A tryptophan, the only one in the target, sat on a strand at one edge of the binding site. The rest of the site combined helices carrying polar, aromatic and aliphatic side chains with strands rich in lysine and arginine. The target was a helix-turn-helix type 11 domain-containing protein from Planctomycetia, possibly just one domain of it, and the binder was an antibody Fv. All structures and outcomes here were computed, and remain plausible but untested predictions.

Target sequence: MRYERSLAVAGRLESLLELVRAGGYSTPAIAAKLEVCDQTVYRDILFLKQRGYKIRSRKHSSGWAYELLDEPGTGTETKGAVRT

Starting antibody: VH: DVQLQESGPSLVKPSQTLSLTCSVTGDSITSDLWSWIRKFPGNRLEYMGYVYTNGSAEYNPSLKSRISITRDTSKNQYYLDLNSVTTEDTATYYCANYELDYWGQGTLVTVSA VL: DIVLTQSPATLSVTPGNSVSLSCRASQSIDKLLHWYQQKSHESPRLLIKYADTLESGIPSRFRGRGRGTRFRLSINSVETEDFGMYFCQQGIPDFKTFGGGTKLEIK

The predicted pose of the binder on its target:
């Protein structure tokens, strides 16, 4: 029960993070895809930011969409591998 | 119980750097994001920027060339530096957490020759 | 940029009467709109989060409503302690902005 809810939340956060990485998704669009209310999306974004995910809102024609700029620990490893 | 307190000079001369300290007690500054806000004469509030748990900061575009927000986790403090001030930077400066539910008492900084 | 426009700029009311304050956003912010009270010589105090969720310890005479671009703060039966400035604030991740404020004063 509590563990199962924690697994469901972890799964939702992972799915949210994939949408933020892809970019171009607004709060309502993420809420619809994840079948949660907009307030849940706002709280999840705050939680990710508190865990070190650098997320900003970017203006586009239908409103604001999220953009992932950096990740805790993993972003430096990937970005530290210079290819170009 | 989270508490924030601003400290720094109350008078700064034009062209100088305005430097303020926010001391946080009751929580570690590594557990949240932390903000600076200012209120101008005439009651207009401006959100200035915030710092992430890893020390990187985001700034209001209107201030981007002049502002720096930094921290010292060993002192549980974070800082505001605003360069090249003018009299239009005269305001009450507040520190607050990211969600703006905990605020410092505010400190008036006057920019005057 | 999301601009929040508050009206009226000043609202005069006799204690015991009810009032409603307006905040309009230049773009939809869904329900990510918060209300603050600031009395003279005090820091802002959070009253309402997410358009309509009353903060703990805030009297039930305060009520928020709205979604999208139109928001209102209502104070039923204004008390003398309620006079001061009221600000709306949008909480879209990245940069927060505030409305210009409404001054609530005694009539």
């Amino acid at each position: 029960m509590r563990y199962e809810r924690s697994l469901a939340v972890a799964g939702r956060l992972e799915s949210l993070l994939e949408l933020v990485r892809a970019g171009g998704y607004s709060t309502p669009a993420i809420a619809a895809k994840l079948e949660v209310c907009d307030q849940t999306v706002y709280r999840d974004i705050l939680f990710l930011k508190q865990r070190g995910y650098k997320i900003r809102s970017r203006k586009h024609s239908s409103g604001w969409a999220y953009e992932l700029l950096d990740e805790p620990g993993t972003g430096t490893e990937t970005k530290g591998a210079v290819r170009t | 119980d989270v508490q924030l307190q601003e400290s720094g000079p109350s008078l700064v001369k034009p062209s100088q750097t305005l430097s303020l300290t926010c001391s946080v007690t009751g929580d570690s500054i590594t557990s949240d994001l932390w903000s600076w806000i200012r209120k101008f004469p005439g009651n207009r509030l401006e959100y200035m920027g915030y710092v992430y748990t890893n020390g990187s900061a985001e700034y209001n575009p209107s201030l981007k060339s002049r502002i720096s927000i930094t921290r010292d986790t060993s002192k549980n403090q974070y800082y505001l530096d605003l360069n090249s001030v003018t009299t239009e930077d005269t305001a009450t400066y507040y520190c607050a957490n990211y969600e703006l539910d905990y605020w410092g008492q505010g400190t008036l900084v006057t920019v005057s020759a | 940029d999301i601009v929040l426009t508050q009206s009226p700029a000043t609202l005069s009311v006799t204690p015991g009467n009810s009032v409603s304050l307006s905040c309009r956003a230049s773009q939809s912010i869904d329900k990510l709109l918060h209300w603050y009270q600031q009395k003279s010589h005090e820091s802002p105090r959070l009253l309402i989060k997410y358009a309509d969720t009353l903060e703990s310890g805030i009297p039930s005479r305060f009520r928020g409503r709205g979604r999208g671009t139109r928001f209102r703060l209502s104070i039923n039966s204004v008390e003398t302690e309620d006079f001061g400035m009221y600000f709306c604030q949008q909480g879209i991740p990245d940069f927060k902005t505030f409305g210009g404020g409404t001054k609530l004063e005694i009539k």

HC and LC mark the antibody's heavy and light chains, each numbered sequentially rather than by an antibody convention. Each round made one replacement in the template, meaning the best design up to that point.

The first round tried HC Glu58→Ile in CDR-H2, where the glutamate formed a salt bridge with target Lys54. Predicted engagement of the target fell sharply, and the template was kept. The variant had no reliable bound arrangement to inspect. Isoleucine cannot pair with a lysine's charge, so the lost acid was a likely cause.

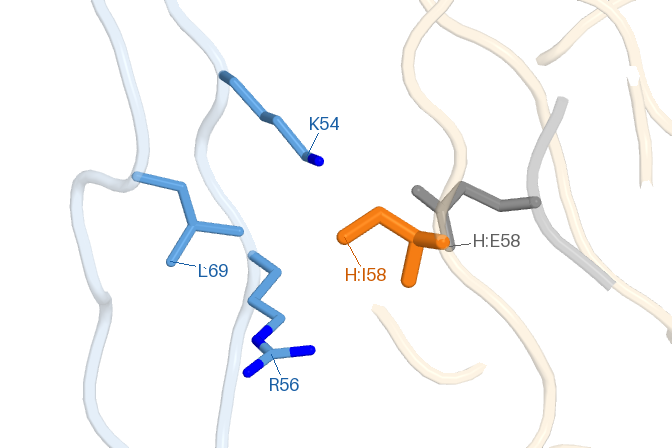
HC Glu58→Ile near target Lys54, Arg56 and Leu69, with the old side chain in gray, the new one in orange and target residues in blue. Dashes in these pictures mark polar contacts in a single prediction; the text counts only contacts that most of the models share.

Next came LC Tyr50→Arg in CDR-L2, whose ring rested against target Gln39 and Tyr42. Computed affinity worsened, so the tyrosine stayed. Arginine only grazed Gln39. Elsewhere, LC Asp94 gained a hydrogen bond to the backbone of target Ser57, but LC Ile92 and LC Pro93 lost their packing on target Trp64 and Tyr66, respectively. A flexible chain probably covered the helix less well than a flat ring.

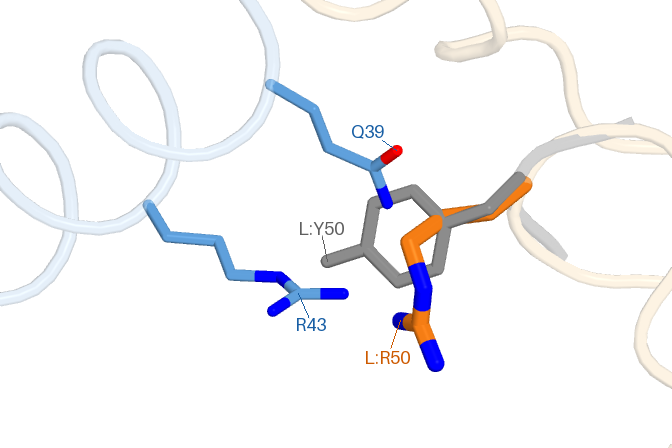
LC Tyr50→Arg beside target Gln39 and Arg43, with the old binder superimposed on the new pose.

LC Tyr50→Ser replaced the same ring, again starting from its contacts with target Gln39 and Tyr42. Binding was predicted to deteriorate, and the template stood. Serine scarcely reached Gln39, and LC Ile2 came away from target Trp64. Since a small neutral residue also fell short, the missing aromatic surface explained both results better than arginine's charge alone.

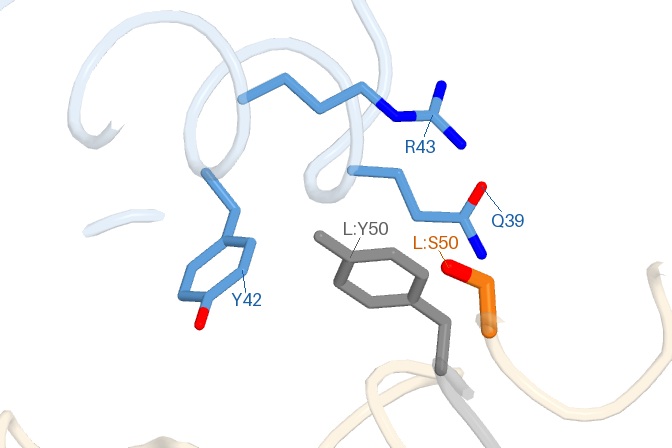
LC Tyr50→Ser with target Gln39, Tyr42 and Arg43.

HC Glu58→Tyr put a ring in place of the acid that paired with target Lys54. Set against the template, this variant was a far weaker binder in the model and was discarded. No dependable pose emerged. Tyrosine can form hydrogen bonds, unlike isoleucine, but both lack a negative charge, which was probably what this basic strand required.

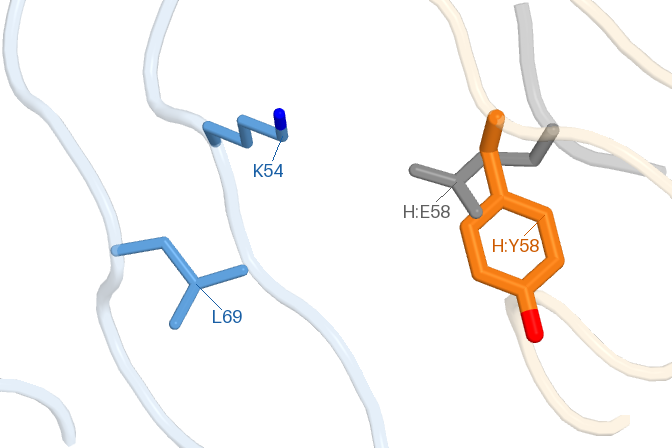
HC Glu58→Tyr near target Lys54 and Leu69.

HC Tyr52→Asp altered a CDR-H2 residue that packed against target Lys49 and Lys54 and hydrogen-bonded to Lys49 and the backbone of target Ile55. Following this replacement, the complex showed about the same predicted binding, and the template was retained. Aspartate formed a salt bridge with Lys54. The hydrogen bond to Lys49 from HC Tyr50 gave way to one from HC Tyr98, while LC Gln27 switched from target Trp64 to Lys59. Charge pairing apparently compensated for the ring's contacts.

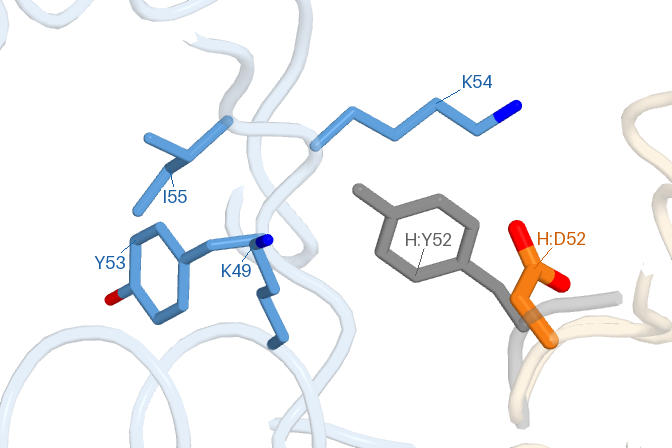
HC Tyr52→Asp among target Lys49, Tyr53, Lys54 and Ile55.

HC Ser56→Arg, also in CDR-H2, changed a residue that only brushed target Lys54. Modelled engagement dropped steeply, and serine was kept. The variant could not be placed on the target with confidence. A bulky cation beside a lysine could bring both crowding and repulsion, a reminder that a lightly touching position need not have room to spare.

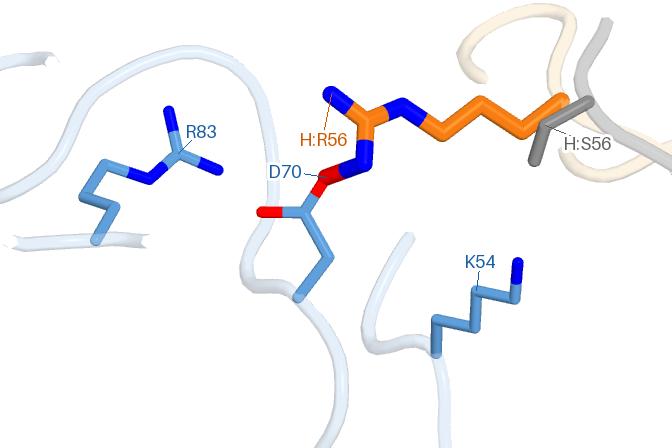
HC Ser56→Arg with target Lys54, Asp70 and Arg83.

The next round tested HC Tyr98→Ile in CDR-H3, where the ring lay against target Leu46 and Lys49. Expected affinity declined, leaving the template as it was. Isoleucine held on to Leu46 but not Lys49. HC Tyr52 also lost its hydrogen bond to that lysine, and LC Ile92 its packing on target Trp64. The shorter side chain seemed unable to span both helix residues.

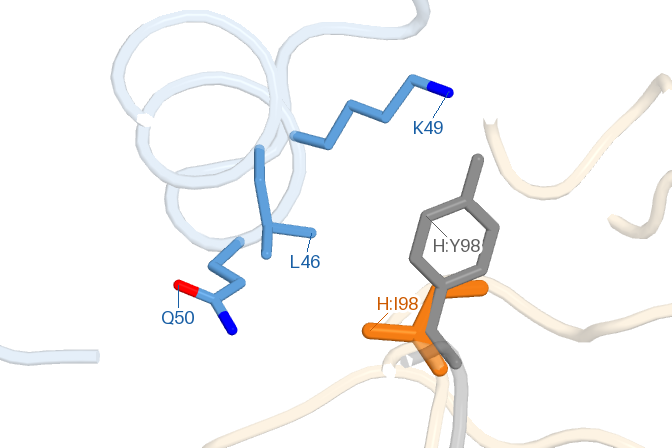
HC Tyr98→Ile facing target Leu46, Lys49 and Gln50.

LC Pro93→Asp changed a CDR-L3 proline that packed on target Ile45 and Tyr66 and made a backbone hydrogen bond to target Ser57. Binding was predicted to improve, and this variant became the template. The aspartate itself had no consistent contact. Instead, LC Ser28 gained a backbone hydrogen bond to target Trp64, HC Asp32 packed on target Gln50, and HC Tyr98 hydrogen-bonded to target Lys49. HC Tyr50 and HC Tyr52 lost their contacts with that lysine. These exchanges did not clearly explain the gain, though a freer loop or added negative charge may have helped.

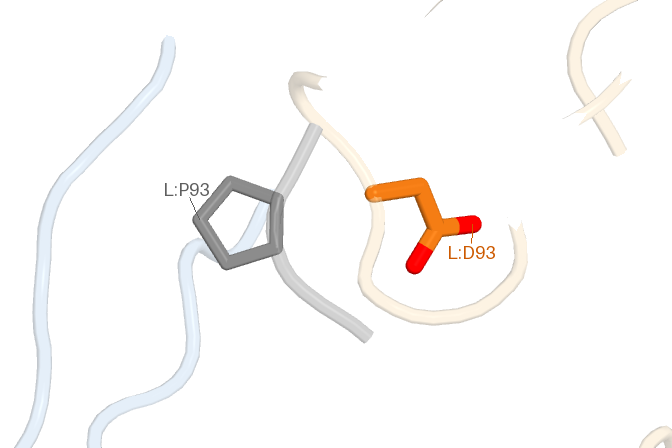
LC Pro93→Asp, with the old binder superimposed on the new pose and no target residue near enough to draw.

On this template, LC Leu32→Ala shortened a CDR-L1 side chain that leaned on target Tyr42. The variant was computed to be a roughly equivalent binder and was not adopted. Alanine made only a glancing contact with the ring. The leucine's packing therefore seemed to contribute little, showing that a visible contact can be dispensable.

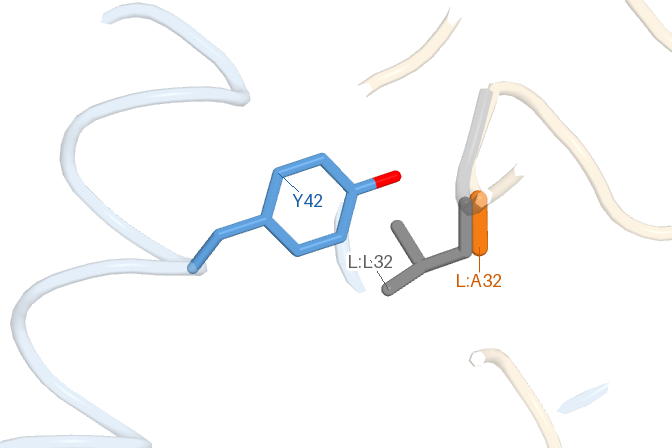
LC Leu32→Ala beside target Tyr42.

LC Asp30→Ser removed a CDR-L1 acid that lightly touched target Pro28 and Tyr42. The modelled complex showed impaired binding, so aspartate remained. Serine hydrogen-bonded to target Asp38, and new hydrogen bonds appeared at target Ile55 and Ser57. However, LC Arg67 lost its salt bridge with Asp38, and LC Ser28 its backbone bond to target Trp64. Those losses, perhaps along with the missing charge, appeared to outweigh the additions.

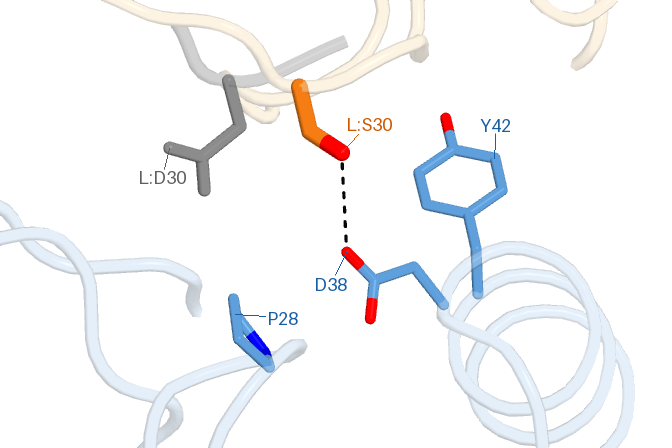
LC Asp30→Ser with target Pro28, Asp38 and Tyr42.

HC Leu33→Asp placed an acid in CDR-H1, where leucine packed against target Lys49 and Gln50. Predicted engagement waned drastically, and the replacement was dropped. No convincing pose was found. A nearby lysine does not guarantee a salt bridge: its long stem is hydrocarbon, and covering that stem probably called for a nonpolar partner.

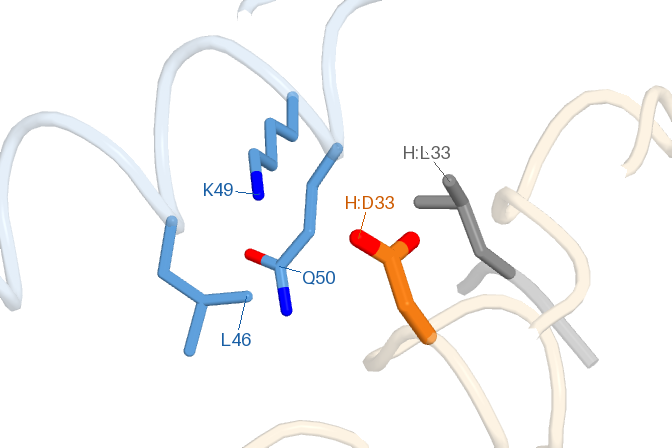
HC Leu33→Asp next to target Leu46, Lys49 and Gln50.

HC Tyr52→Arg replaced a ring that, in the current template, packed only on target Lys54. Computed affinity worsened greatly, and the template was unchanged. The bound arrangement was too uncertain to read. Aspartate had been tolerated here in the starting design, which pointed to repulsion between arginine and the target's basic residues as the likely problem.

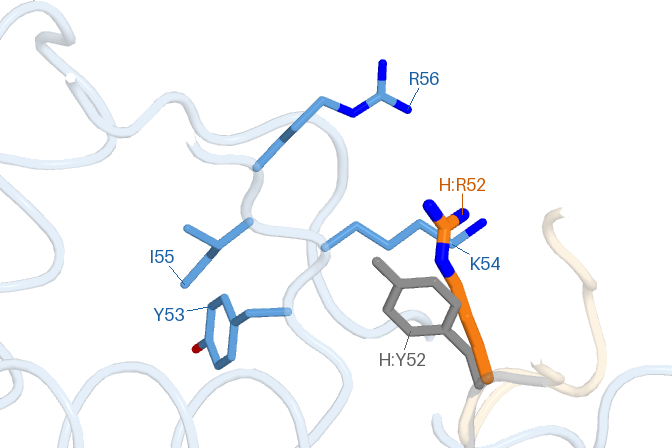
HC Tyr52→Arg near target Tyr53, Lys54, Ile55 and Arg56, with the variant superimposed on the earlier design's pose.

HC Tyr52→Trp offered a larger ring in place of the same tyrosine on target Lys54. The model indicated improved binding, and the variant became the template, carrying LC Asp93 with it. Tryptophan packed on target Lys49 as well as Lys54. Its broad face probably suited the lysines, since an indole can cover their stems and interact favorably with their positive tips.

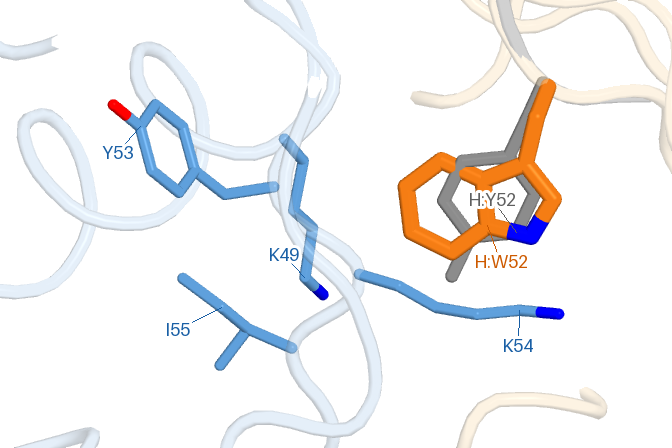
HC Tyr52→Trp among target Lys49, Tyr53, Lys54 and Ile55.

LC Asp30→Glu lengthened the acid that just brushed target Pro28 and Tyr42. Compared with the template, the variant was a stronger predicted binder and took its place. Glutamate packed on Pro28 and hydrogen-bonded to Tyr42, while LC Tyr50 gained packing on target Arg43. Unlike serine, glutamate preserved the charge, and its extra methylene likely supplied the reach for firmer contacts.

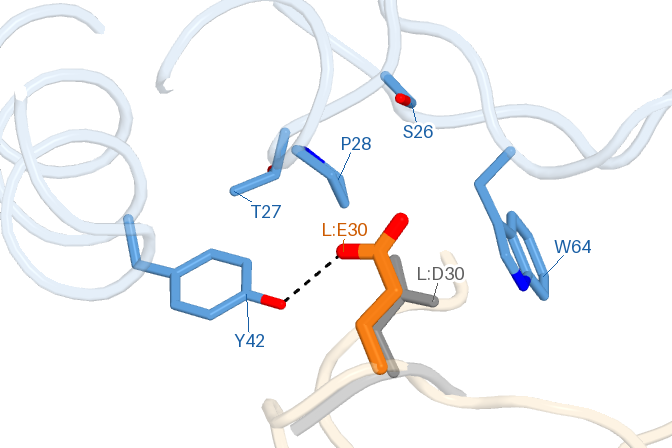
LC Asp30→Glu with target Ser26, Thr27, Pro28, Tyr42 and Trp64.

HC Glu99→Gln neutralized a CDR-H3 residue that packed on target Leu46. Predicted binding was essentially unchanged, and glutamate was retained. Glutamine made the same contact, suggesting that shape mattered more than charge here.

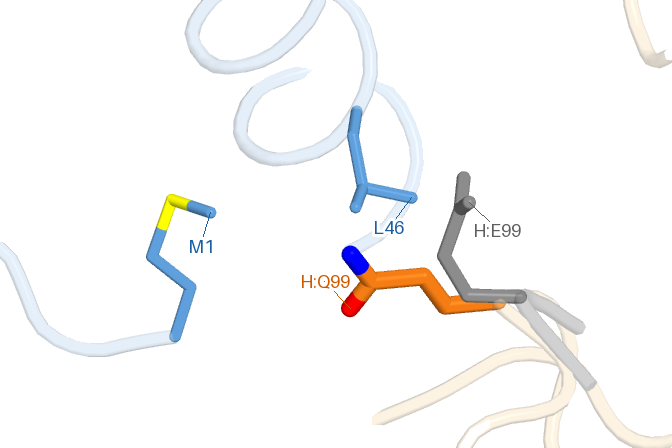
HC Glu99→Gln with target Met1 and Leu46.

The best design overall was HC Tyr52→Trp + LC Asp30→Glu + LC Pro93→Asp, predicted to bind far better than the starting antibody and modelled with a confident interface.

Final antibody: VH: DVQLQESGPSLVKPSQTLSLTCSVTGDSITSDLWSWIRKFPGNRLEYMGYVWTNGSAEYNPSLKSRISITRDTSKNQYYLDLNSVTTEDTATYYCANYELDYWGQGTLVTVSA VL: DIVLTQSPATLSVTPGNSVSLSCRASQSIEKLLHWYQQKSHESPRLLIKYADTLESGIPSRFRGRGRGTRFRLSINSVETEDFGMYFCQQGIDDFKTFGGGTKLEIK

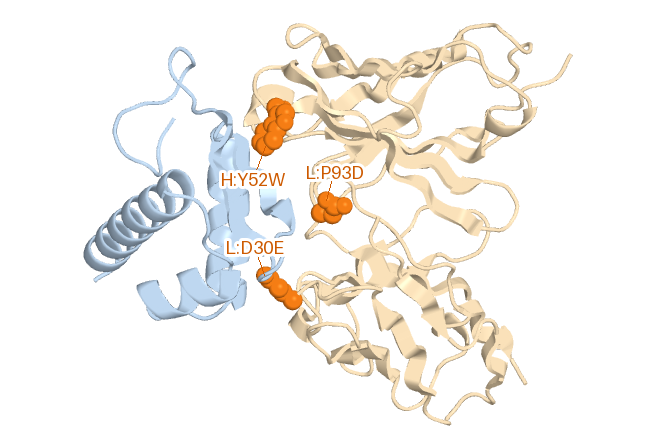
The whole final complex, with the target in pale blue, the binder in pale orange and side chains that differ from the start as orange spheres.

Along the target's basic strand, the predictions favored acidic and aromatic partners. HC Trp52 covered target Lys49 and Lys54, and the small HC Ser56 hydrogen-bonded to Lys54. HC position 58 needed its glutamate, which in the final model paired with target Arg56, as did LC Asp94.

On the helices, they favored nonpolar HC Leu33 against target Lys49 and Gln50, and tyrosines at HC 98, over target Leu46 and Lys49, and LC 50, over target Gln39, Tyr42 and Arg43. LC position 30 did best with a long acid reaching target Pro28 and Tyr42. Aspartate was preferred to proline at LC 93, and in the final model it joined LC Ile2 and LC Ile92 against target Trp64. LC 32 and HC 99 tolerated the changes tried.

The predictions argued against arginine at HC 52 or 56, an acid at HC 33, loss of the acid at HC 58 or LC 30, and loss of the ring at HC 98 or LC 50. This target appeared to want its charged tips paired and its side-chain stems covered, with no added positive charge facing its lysines.